The target is a bacterial protein containing a DUF3806 domain, and the sequence used here may cover just one domain of it.

Target sequence: MADDGFAALRLHSDAEFQSWLARDVEARDELYELIGHELGIGPASLDELEAFLLNRYPGPDDALRLDQRPVTDAAARHTGLVLVLGINGATWDIDLTDTDDAYYRLPVVRLPDGSAECPLSLVTAALDRRTGDYLSGVTGYLIEQHDTAD

Its site combines hydrophobic side chains on helices with loops that offer backbone groups for hydrogen bonding, and it includes several acidic residues. The binder is a helical minibinder of 93 residues. All structures and binding effects described here are inferred by computation, not measured.

Starting design: KLSRRARVLLKFYESLPPEEREQLAEVFKDDEGDDDGEDFEEEMERFVEAARAGEAGLEREAAELLFKLLLNPKLPWKIKKKLAQAYKEVEEE

Predicted structure:
């Protein structure tokens, strides 16, 4: 299968990644304006984000069209924000060298065990599965799996 | 009056005891001599004073300060948990 769904969202350098990080607040605000209010980080807010996406897009291919890139990217950013805030040691990261990496040149949240979660992939999975609670379920599971007493 | 981000940042900073505020300031001083790291404590104090006074127009400054916090991989978990808690508290308002 062609990779064209993510091609427009792949970044080409560390400079592009730093620019992507620097636009985080602005990109998410554009999404929140479309929704009508800023979203929080709790499960109800993630379910609201997911409901917005499911109503707007019949499937992941619709969300990956070039003219929908800002919305889909911003949804990924919000999902990543939940993970970064919820997990000790979680940070945004990108792999620019390993072409065999599943998320090569896509922004990911790097977890404390060295693994990565790709919020863009979570958004498209939510659109594919269409359960209505996929984002809150997966993020909640990951937060619980990495819950450490400290 | 205050934007949601300004309320989050204010609640976050007010939740930190003095020793954690010092720890937070140290985290940004360790940022490889980055001038932004050296100014973080001053920026936060000015923000807090303005926010407590109810000044308008703090959205951009709050967003920039939250951005620095979220991207710093050296932020101690104890402090990051308080940031997450502040987000939750504002969400419930």
């Amino acid at each position: 299968m062609a990779d064209d769904g993510f091609a427009a969202l792949r970044l080409h350098s560390d400079a592009e990644f730093q620019s992507w990080l620097a636009r985080d607040v602005e990109a998410r605000d554009e999404l929140y304006e479309l929704i009508g209010h800023e979203l929080g980080i709790g499960p109800a807010s993630l379910d609201e984000l997911e409901a917005f996406l499911l109503n707007r897009y019949p499937g992941p291919d619709d969300a990956l069209r070039l003219d929908q890139r800002p919305v889909t990217d911003a949804a990924a950013r919000h999902t990543g924000l939940v993970l970064v805030l919820g997990i000790n040691g979680a940070t945004w990261d990108i792999d620019l060298t390993d072409t065999d990496d599943a998320y090569y040149r896509l922004p990911v949240v790097r977890l404390p065990d060295g693994s990565a979660e790709c919020p863009l992939s979570l958004v498209t999975a939510a659109l594919d599965r269409r359960t209505g609670d996929y984002l809150s379920g997966v993020t909640g599971y990951l937060i619980e799996q990495h819950d450490t007493a400290d | 009056k205050l934007s949601r981000r300004a309320r989050v940042l204010l609640k976050f900073y007010e939740s930190l005891p003095p020793e954690e505020r010092e720890q937070l300031a140290e985290v940004f001083k360790d940022d490889e001599g980055d001038d932004d790291g050296e100014d973080f404590e001053e920026e936060m104090e000015r923000f807090v004073e303005a926010a407590r006074a109810g000044e308008a127009g703090l959205e951009r400054e709050a967003a920039e300060l939250l951005f620095k916090l979220l991207l710093n991989p050296k932020l101690p978990w104890k402090i990051k948990k308080k940031l997450a808690q502040a987000y939750k508290e504002v969400e419930e308002e």

In the starting model, the binder's helix 4 lays A63, F67 and L71 against target L21, A22 and V25, while its L70 meets target L81 and L85. From helix 5, L83, A84, Y87 and K88 cover target I41 and L85. Binder W77 and K80 engage the loop after target L85, and binder E91 reaches target G40 to G42 and S45. Helix 1 brings R4 and R5 up to target E38 and D29. Each step is compared with the reference, the best design so far.

Step 1 combines A63V, K80R, A84I and K88W, and the predicted loss is large. The variant has no reliable pose, so its contacts are unknown. In the reference, binder K80 hydrogen-bonds to the backbone of target V84, I87 and A90, an arrangement that may suit lysine's compact ammonium group better than arginine's flat guanidinium. The other edits add bulk against target V25, L85 and I41, so crowding is also plausible.

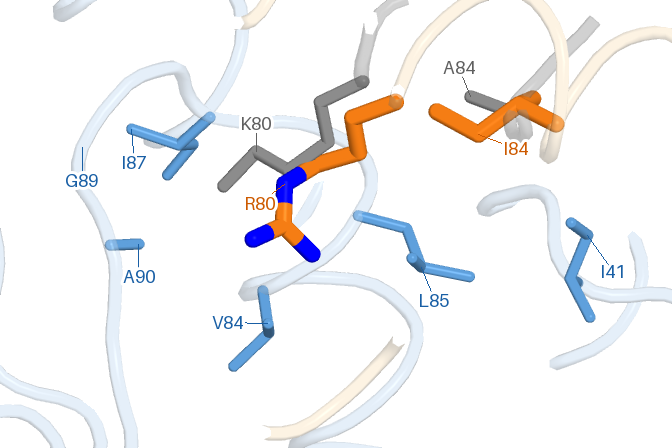
K80R and A84I near target I41, V84, L85, I87 and A90, with old side chains in gray, new ones in orange and target residues in blue. Dashes in these pictures mark polar contacts in a single prediction; only those that persist from model to model count as bonds in the text.

Step 2, K81R, leaves predicted affinity about the same. The lysine on helix 5 only grazes target D150, and the arginine finds no lasting partner. The charge is conserved and there is little contact to lose. The starting design remains the reference.

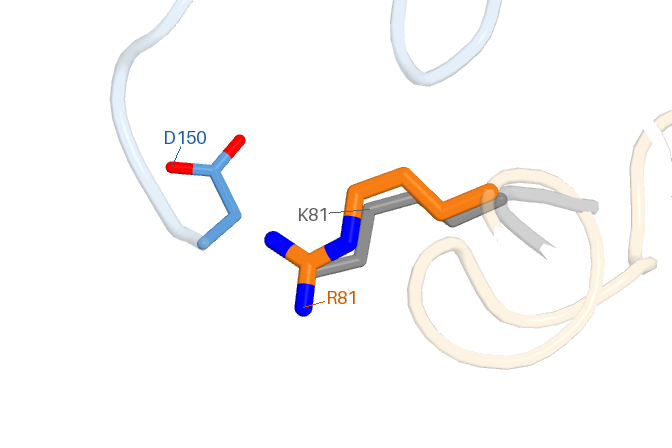
K81R beside target D150.

Step 3 makes F67H on helix 4, and the design is predicted to bind more tightly. The phenylalanine rests on target L21 and A22, whereas the histidine hydrogen-bonds to the backbone of L21 and lies against V25. A smaller ring with a polar nitrogen may fit this helix surface more comfortably, although the edit does not separate size from hydrogen bonding. F67H is carried forward.

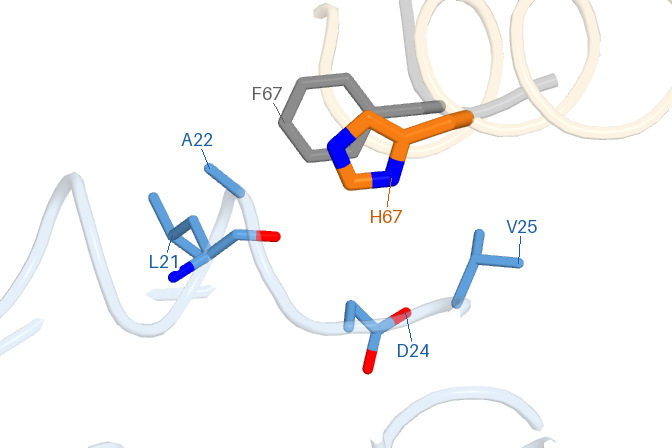
F67H with target L21, A22, D24 and V25.

Step 4, D31E, is predicted to be tolerated, without benefit. This position on helix 2 has no persistent target contact with either acid, so the added methylene presumably has nothing to act on. The edit is not kept.

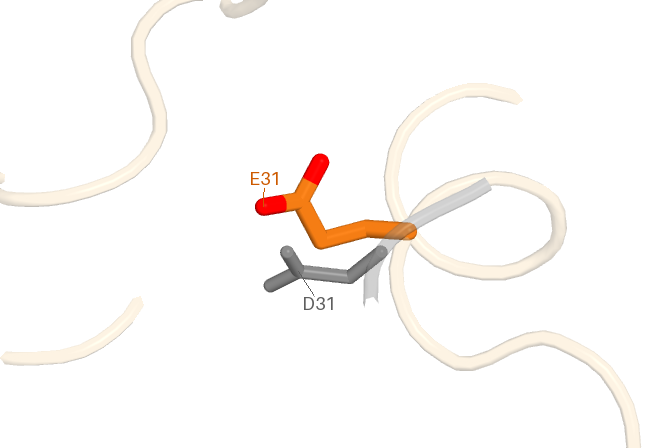
D31E, with no target residue near enough to draw.

With R5V, L83F, A84T and E91Q, step 5 comes out far behind in the prediction. Binder R5 gives up salt bridges to target D29 and E38 for a valine contact with V25, and binder R4 takes over the pairing with D29. Binder F83 still meets target L85, while T84 lies on target I41. Binder Q91 hydrogen-bonds to the backbone of target L39, replacing the glutamate's bonds to I41, G42 and S45. The disturbed polar contacts are a likely cost, but no single edit can be blamed.

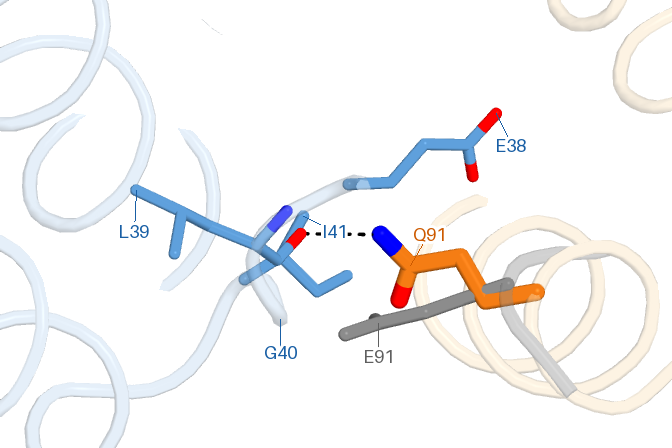
E91Q near target E38, L39, G40 and I41, with the old binder laid onto the new pose.

Step 6 introduces R4Y, R5N, D35E and L71V, and predicted affinity increases. Binder Y4 keeps the contact with target E38 and adds a hydrogen bond to the backbone of L39. Binder N5 trades the arginine's salt bridges for a hydrogen bond to target D29, and no longer puts a positive charge beside target R28. Binder V71 stays on target L21, and the loop residue E35 has no stable contact. Elsewhere, binder Y87 gains target L81, while E91 loses its backbone bonds to target I41 and G42. Neutral polar groups may suit the mixed charges facing helix 1, though the gain belongs to the set. All four edits enter the reference.

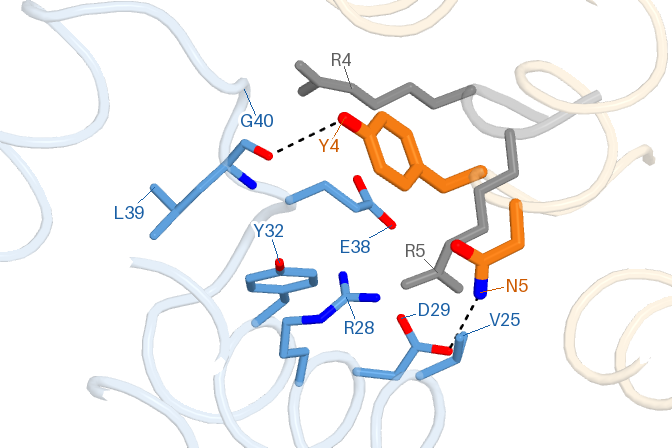
R4Y and R5N near target R28, D29, E38 and L39.

Step 7 brings A63Y, W77Q, Y87L and E91Q, and is predicted to bind much more weakly. No dependable pose emerges. The edits remove the binder's indole from target G86, I87 and N88, take its phenol ring off target I41, L81 and L85, and neutralize the acid near target S45. They also put a large ring where an alanine faces target V25. Any of these could unsettle the complex.

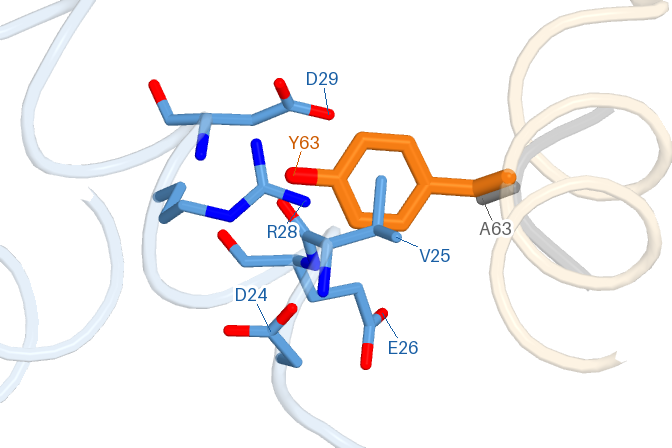
A63Y near target D24, V25, R28 and D29, with the variant laid onto the earlier design's pose.

Step 8, V71F alone, gives a predicted loss. The valine touches only target L21, while the phenylalanine also reaches D24 and W92, and binder W77 picks up target L85. The extra contacts do not explain the result. One possibility is that a bulky nonpolar ring fits poorly beside the carboxylate of target D24. The reference keeps V71.

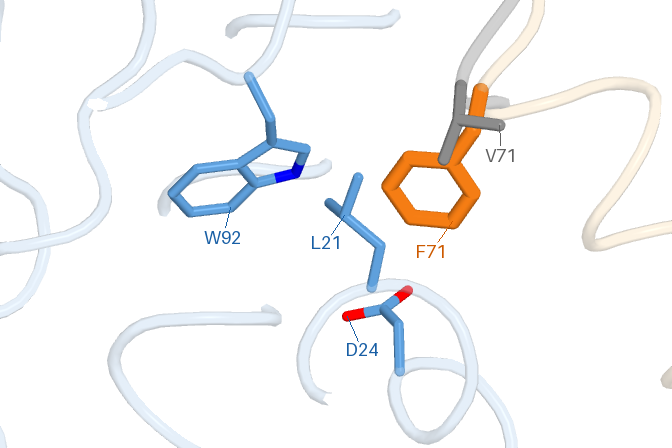
V71F with target L21, D24 and W92.

Step 9 makes Y4F, W77F, K81L and E91Q, and predicted affinity decreases sharply. Lacking the hydroxyl, binder F4 loses the hydrogen bond to target L39. Binder L81 cannot form the salt bridge that K81 makes with target D150 in the current reference. Binder F77 covers the same loop as the tryptophan, and Q91 hydrogen-bonds to target S45 and the G40 backbone, but binder Y87 and K88 both come away from target I41. Lost polar interactions and looser helix 5 packing may add together.

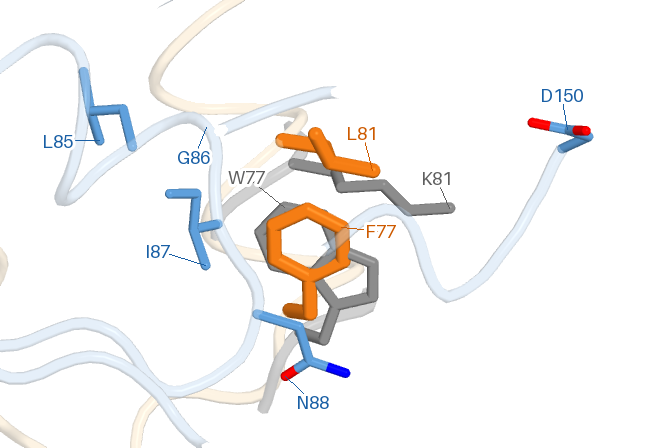
W77F and K81L near target L85, G86, I87, N88 and D150.

Step 10, H67I, comes out level in the prediction. The isoleucine sits on target A22 and V25, and its side chain cannot make the histidine's hydrogen bond to L21. That bond therefore seems dispensable, or replaceable by aliphatic packing, and the gain in step 3 may owe as much to removing the phenylalanine. H67 stays.

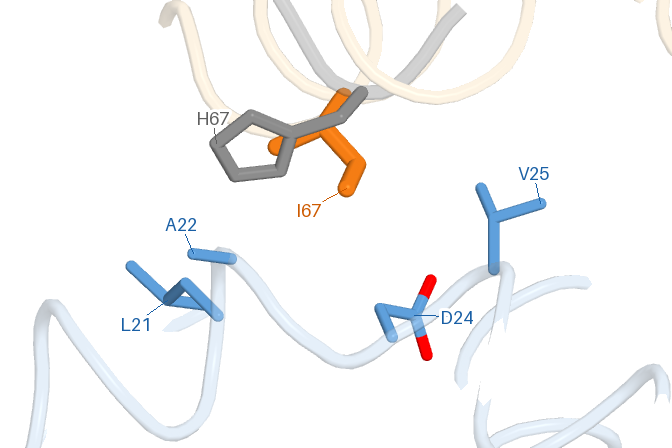
H67I with target L21, A22, D24 and V25.

Step 11, L70A, is predicted to be tolerated. The leucine fits against target L81 and L85, which the alanine only brushes. Meanwhile binder E64 gains target V25 and binder H67 hydrogen-bonds to target D24, while the hydrogen bonds from binder Y4 and N5 disappear. The new helix 4 contacts may offset what is lost. With no net advantage, the edit is dropped.

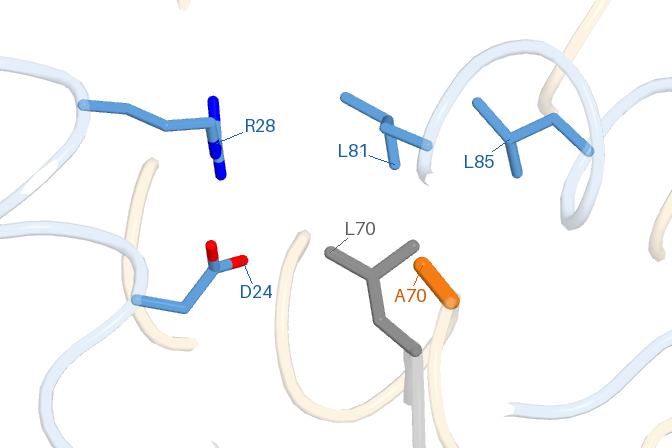
L70A near target D24, R28, L81 and L85.

Step 12 is A56E, with no appreciable change in predicted binding. Neither side chain at this binder loop position holds a contact with the target, so the added charge is probably too remote to matter. The reference is unchanged.

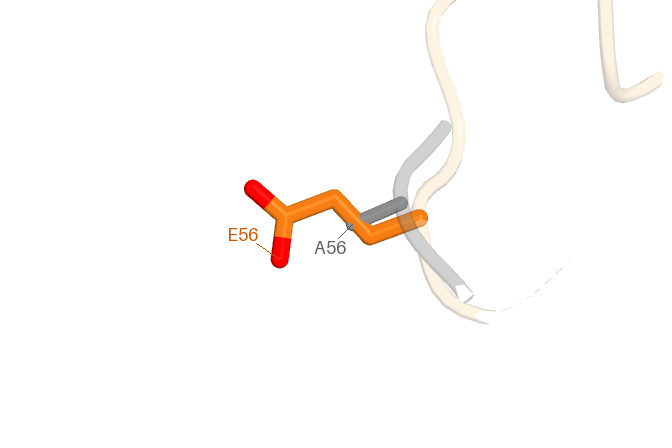
A56E, with no target residue within drawing range.

Step 13 combines P73V, K80N, A84R and E91A, a set predicted to be severely damaging. The binder can no longer be placed with confidence. Asparagine is shorter than binder K80 and uncharged, so it is unlikely to reproduce the backbone bonds to target V84, I87 and A90. Binder A91 has no group to offer target S45, and R84 brings a long, charged side chain toward hydrophobic target I41 and L85. Binder P73 only skims target T91, but replacing it could loosen its loop.

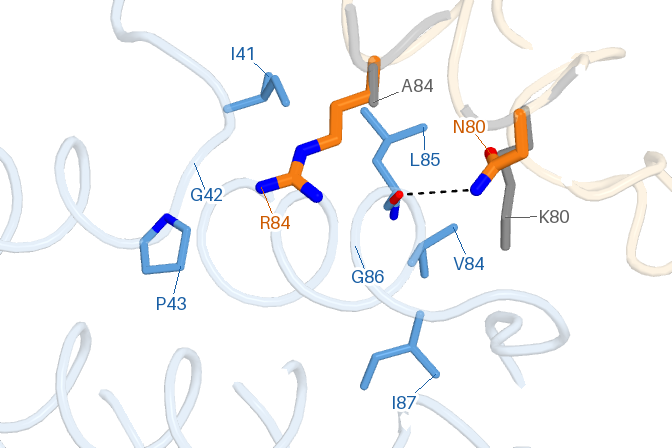
K80N and A84R near target I41, V84, L85, G86 and I87.

Step 14, with N5F, V71M, A84W and K88V, is predicted to bind more weakly. Binder W84 spreads across target I41, V82, L85, G86 and I143, far beyond the alanine's reach. Binder F5 meets target Y32 and E38, and M71 extends to target W92. In exchange, the hydrogen bonds to target D29 and L39 are lost, and binder V88 lacks the lysine's contact with target I41. As in step 8, more hydrophobic contact brings no predicted gain, here perhaps because it displaces polar interactions.

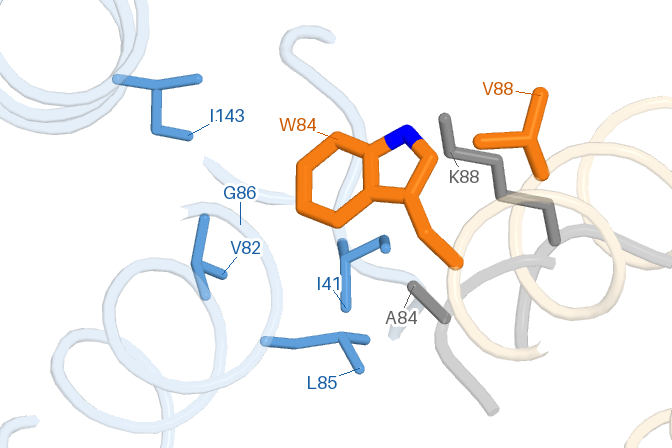
A84W and K88V with target I41, V82, L85, G86 and I143.

Step 15 introduces A63T, W77Y, L83W and E91S, and a large predicted loss follows. There is no trustworthy pose to inspect. Binder T63 and W83 add volume where the reference already touches target V25 and L85. Binder Y77 offers a smaller ring to the target loop at G86 to N88, and S91 has neither the glutamate's reach nor its charge. Crowding and lost contacts may both contribute.

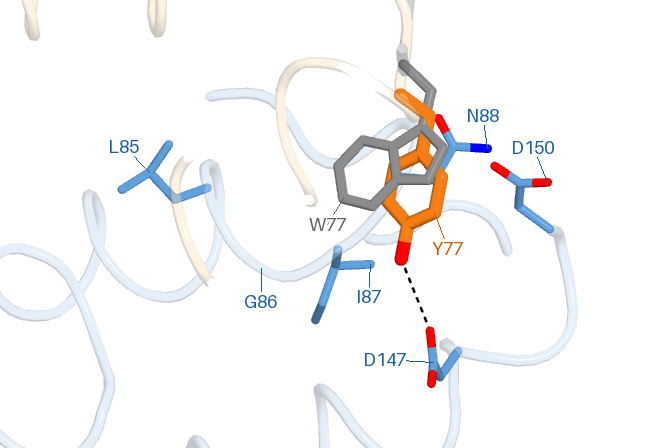
W77Y near target L85, G86, I87, N88 and D150.

Step 16 makes K11R, H67Y, L70A and E91D, and predicted affinity holds about steady. The pose shifts. Binder Y67 keeps the backbone bond to target L21 and lies against D24, V25 and L81, possibly making up for the shortened A70. Binder D91 has no lasting contact, and position 11 has none before or after. Binder Y4 moves its hydrogen bond from target L39 to G40. The contacts of binder E91 thus appear replaceable in this setting, where the negative charge is retained. None of these edits is kept.

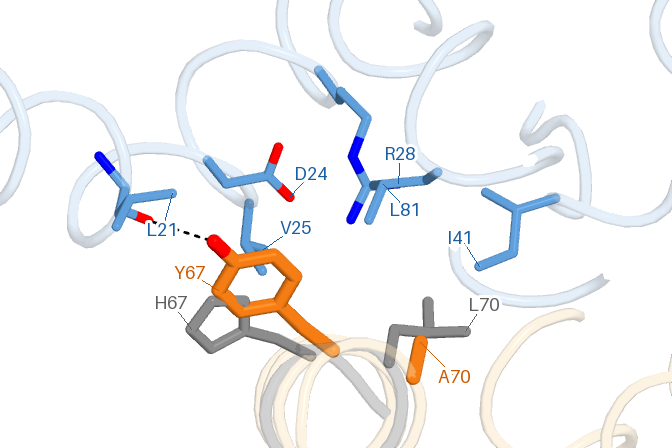
H67Y and L70A near target L21, D24, V25, I41 and L81, with the old binder laid onto the new pose.

Step 17, with E59K, A63L, A84V and Y87S, falls far behind in the prediction. Binder K59 replaces a like-charge approach to target D29 with salt bridges to D29 and E33, which looks favorable locally. Binder L63 touches target V25 and D29, and the new valine meets target L85. However, binder S87 retains only target I41 from the tyrosine's patch of I41, L81 and L85. The pose moves, and hydrogen bonds from binder Y4, N5 and H67 are lost. The missing ring and the added bulk may outweigh the better charge pairing.

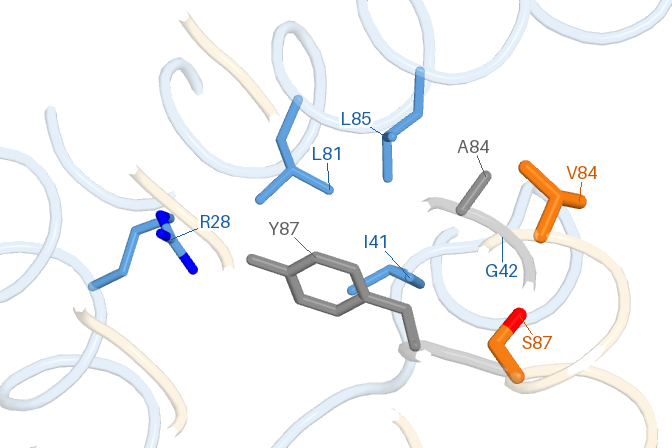
Y87S and A84V near target R28, I41, L81 and L85.

Step 18 changes helix 5 with L83H, A84G, K88H and E91K, and the design is predicted to bind far more weakly. Its placement on the target is unresolved. Histidines replace binder side chains that lie on target L85 and I41, glycine tends to destabilize a helix, and lysine reverses the charge facing target G40 and S45. Each is a plausible cost, and their shares cannot be separated.

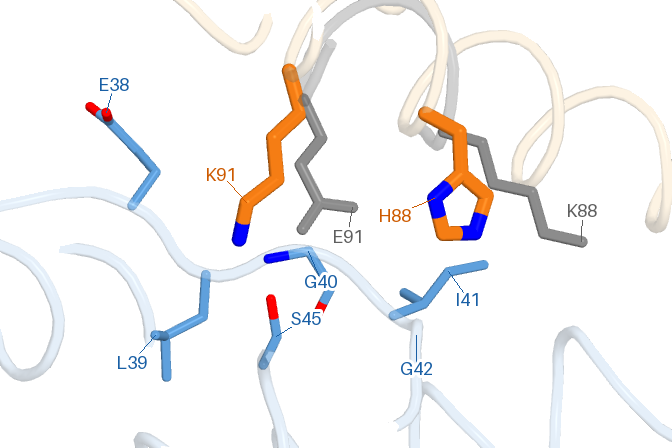
E91K and K88H near target G40, I41, G42 and S45, with the variant laid onto the earlier design's pose.

The best design overall is the reference from step 6, carrying R4Y, R5N, D35E, F67H and L71V. It comes out far ahead of the start in the prediction, and its interface is modelled with confidence.

Final design: KLSYNARVLLKFYESLPPEEREQLAEVFKDDEGDEDGEDFEEEMERFVEAARAGEAGLEREAAELLHKLLVNPKLPWKIKKKLAQAYKEVEEE

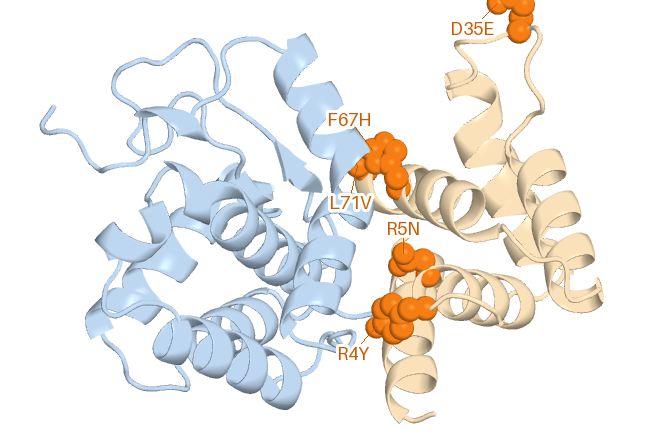
The whole final complex, with the target in pale blue, the binder in pale orange and side chains that differ from the start as orange spheres.

The predictions favor a binder that keeps the contact face of helix 5 intact. That face has L83, Y87 and the aliphatic stem of K88 over target I41, L81 and L85, a broad ring at W77 on target G86 to N88, and K80 bonded to the nearby target backbone. An acid is favored at binder position 91, where glutamate reaches target S45 and every variant without the charge shows a large predicted loss. These preferences come from combined edits, so they apply most firmly as a group.

On binder helix 4, the predictions favor modest side chains: alanine at 63 against target V25, histidine or isoleucine over phenylalanine at 67, and valine at 71 against target L21. Binder position 70 accepts leucine or alanine. On helix 1, the favored combination has neutral hydrogen-bonding residues, Y4 toward the backbone of target L39 and N5 toward target D29. The predictions give no reward for single edits away from the interface, and they disfavor phenylalanine at binder position 71, combinations that enlarge binder A63 or A84, and those that strip several helix 5 contacts at once.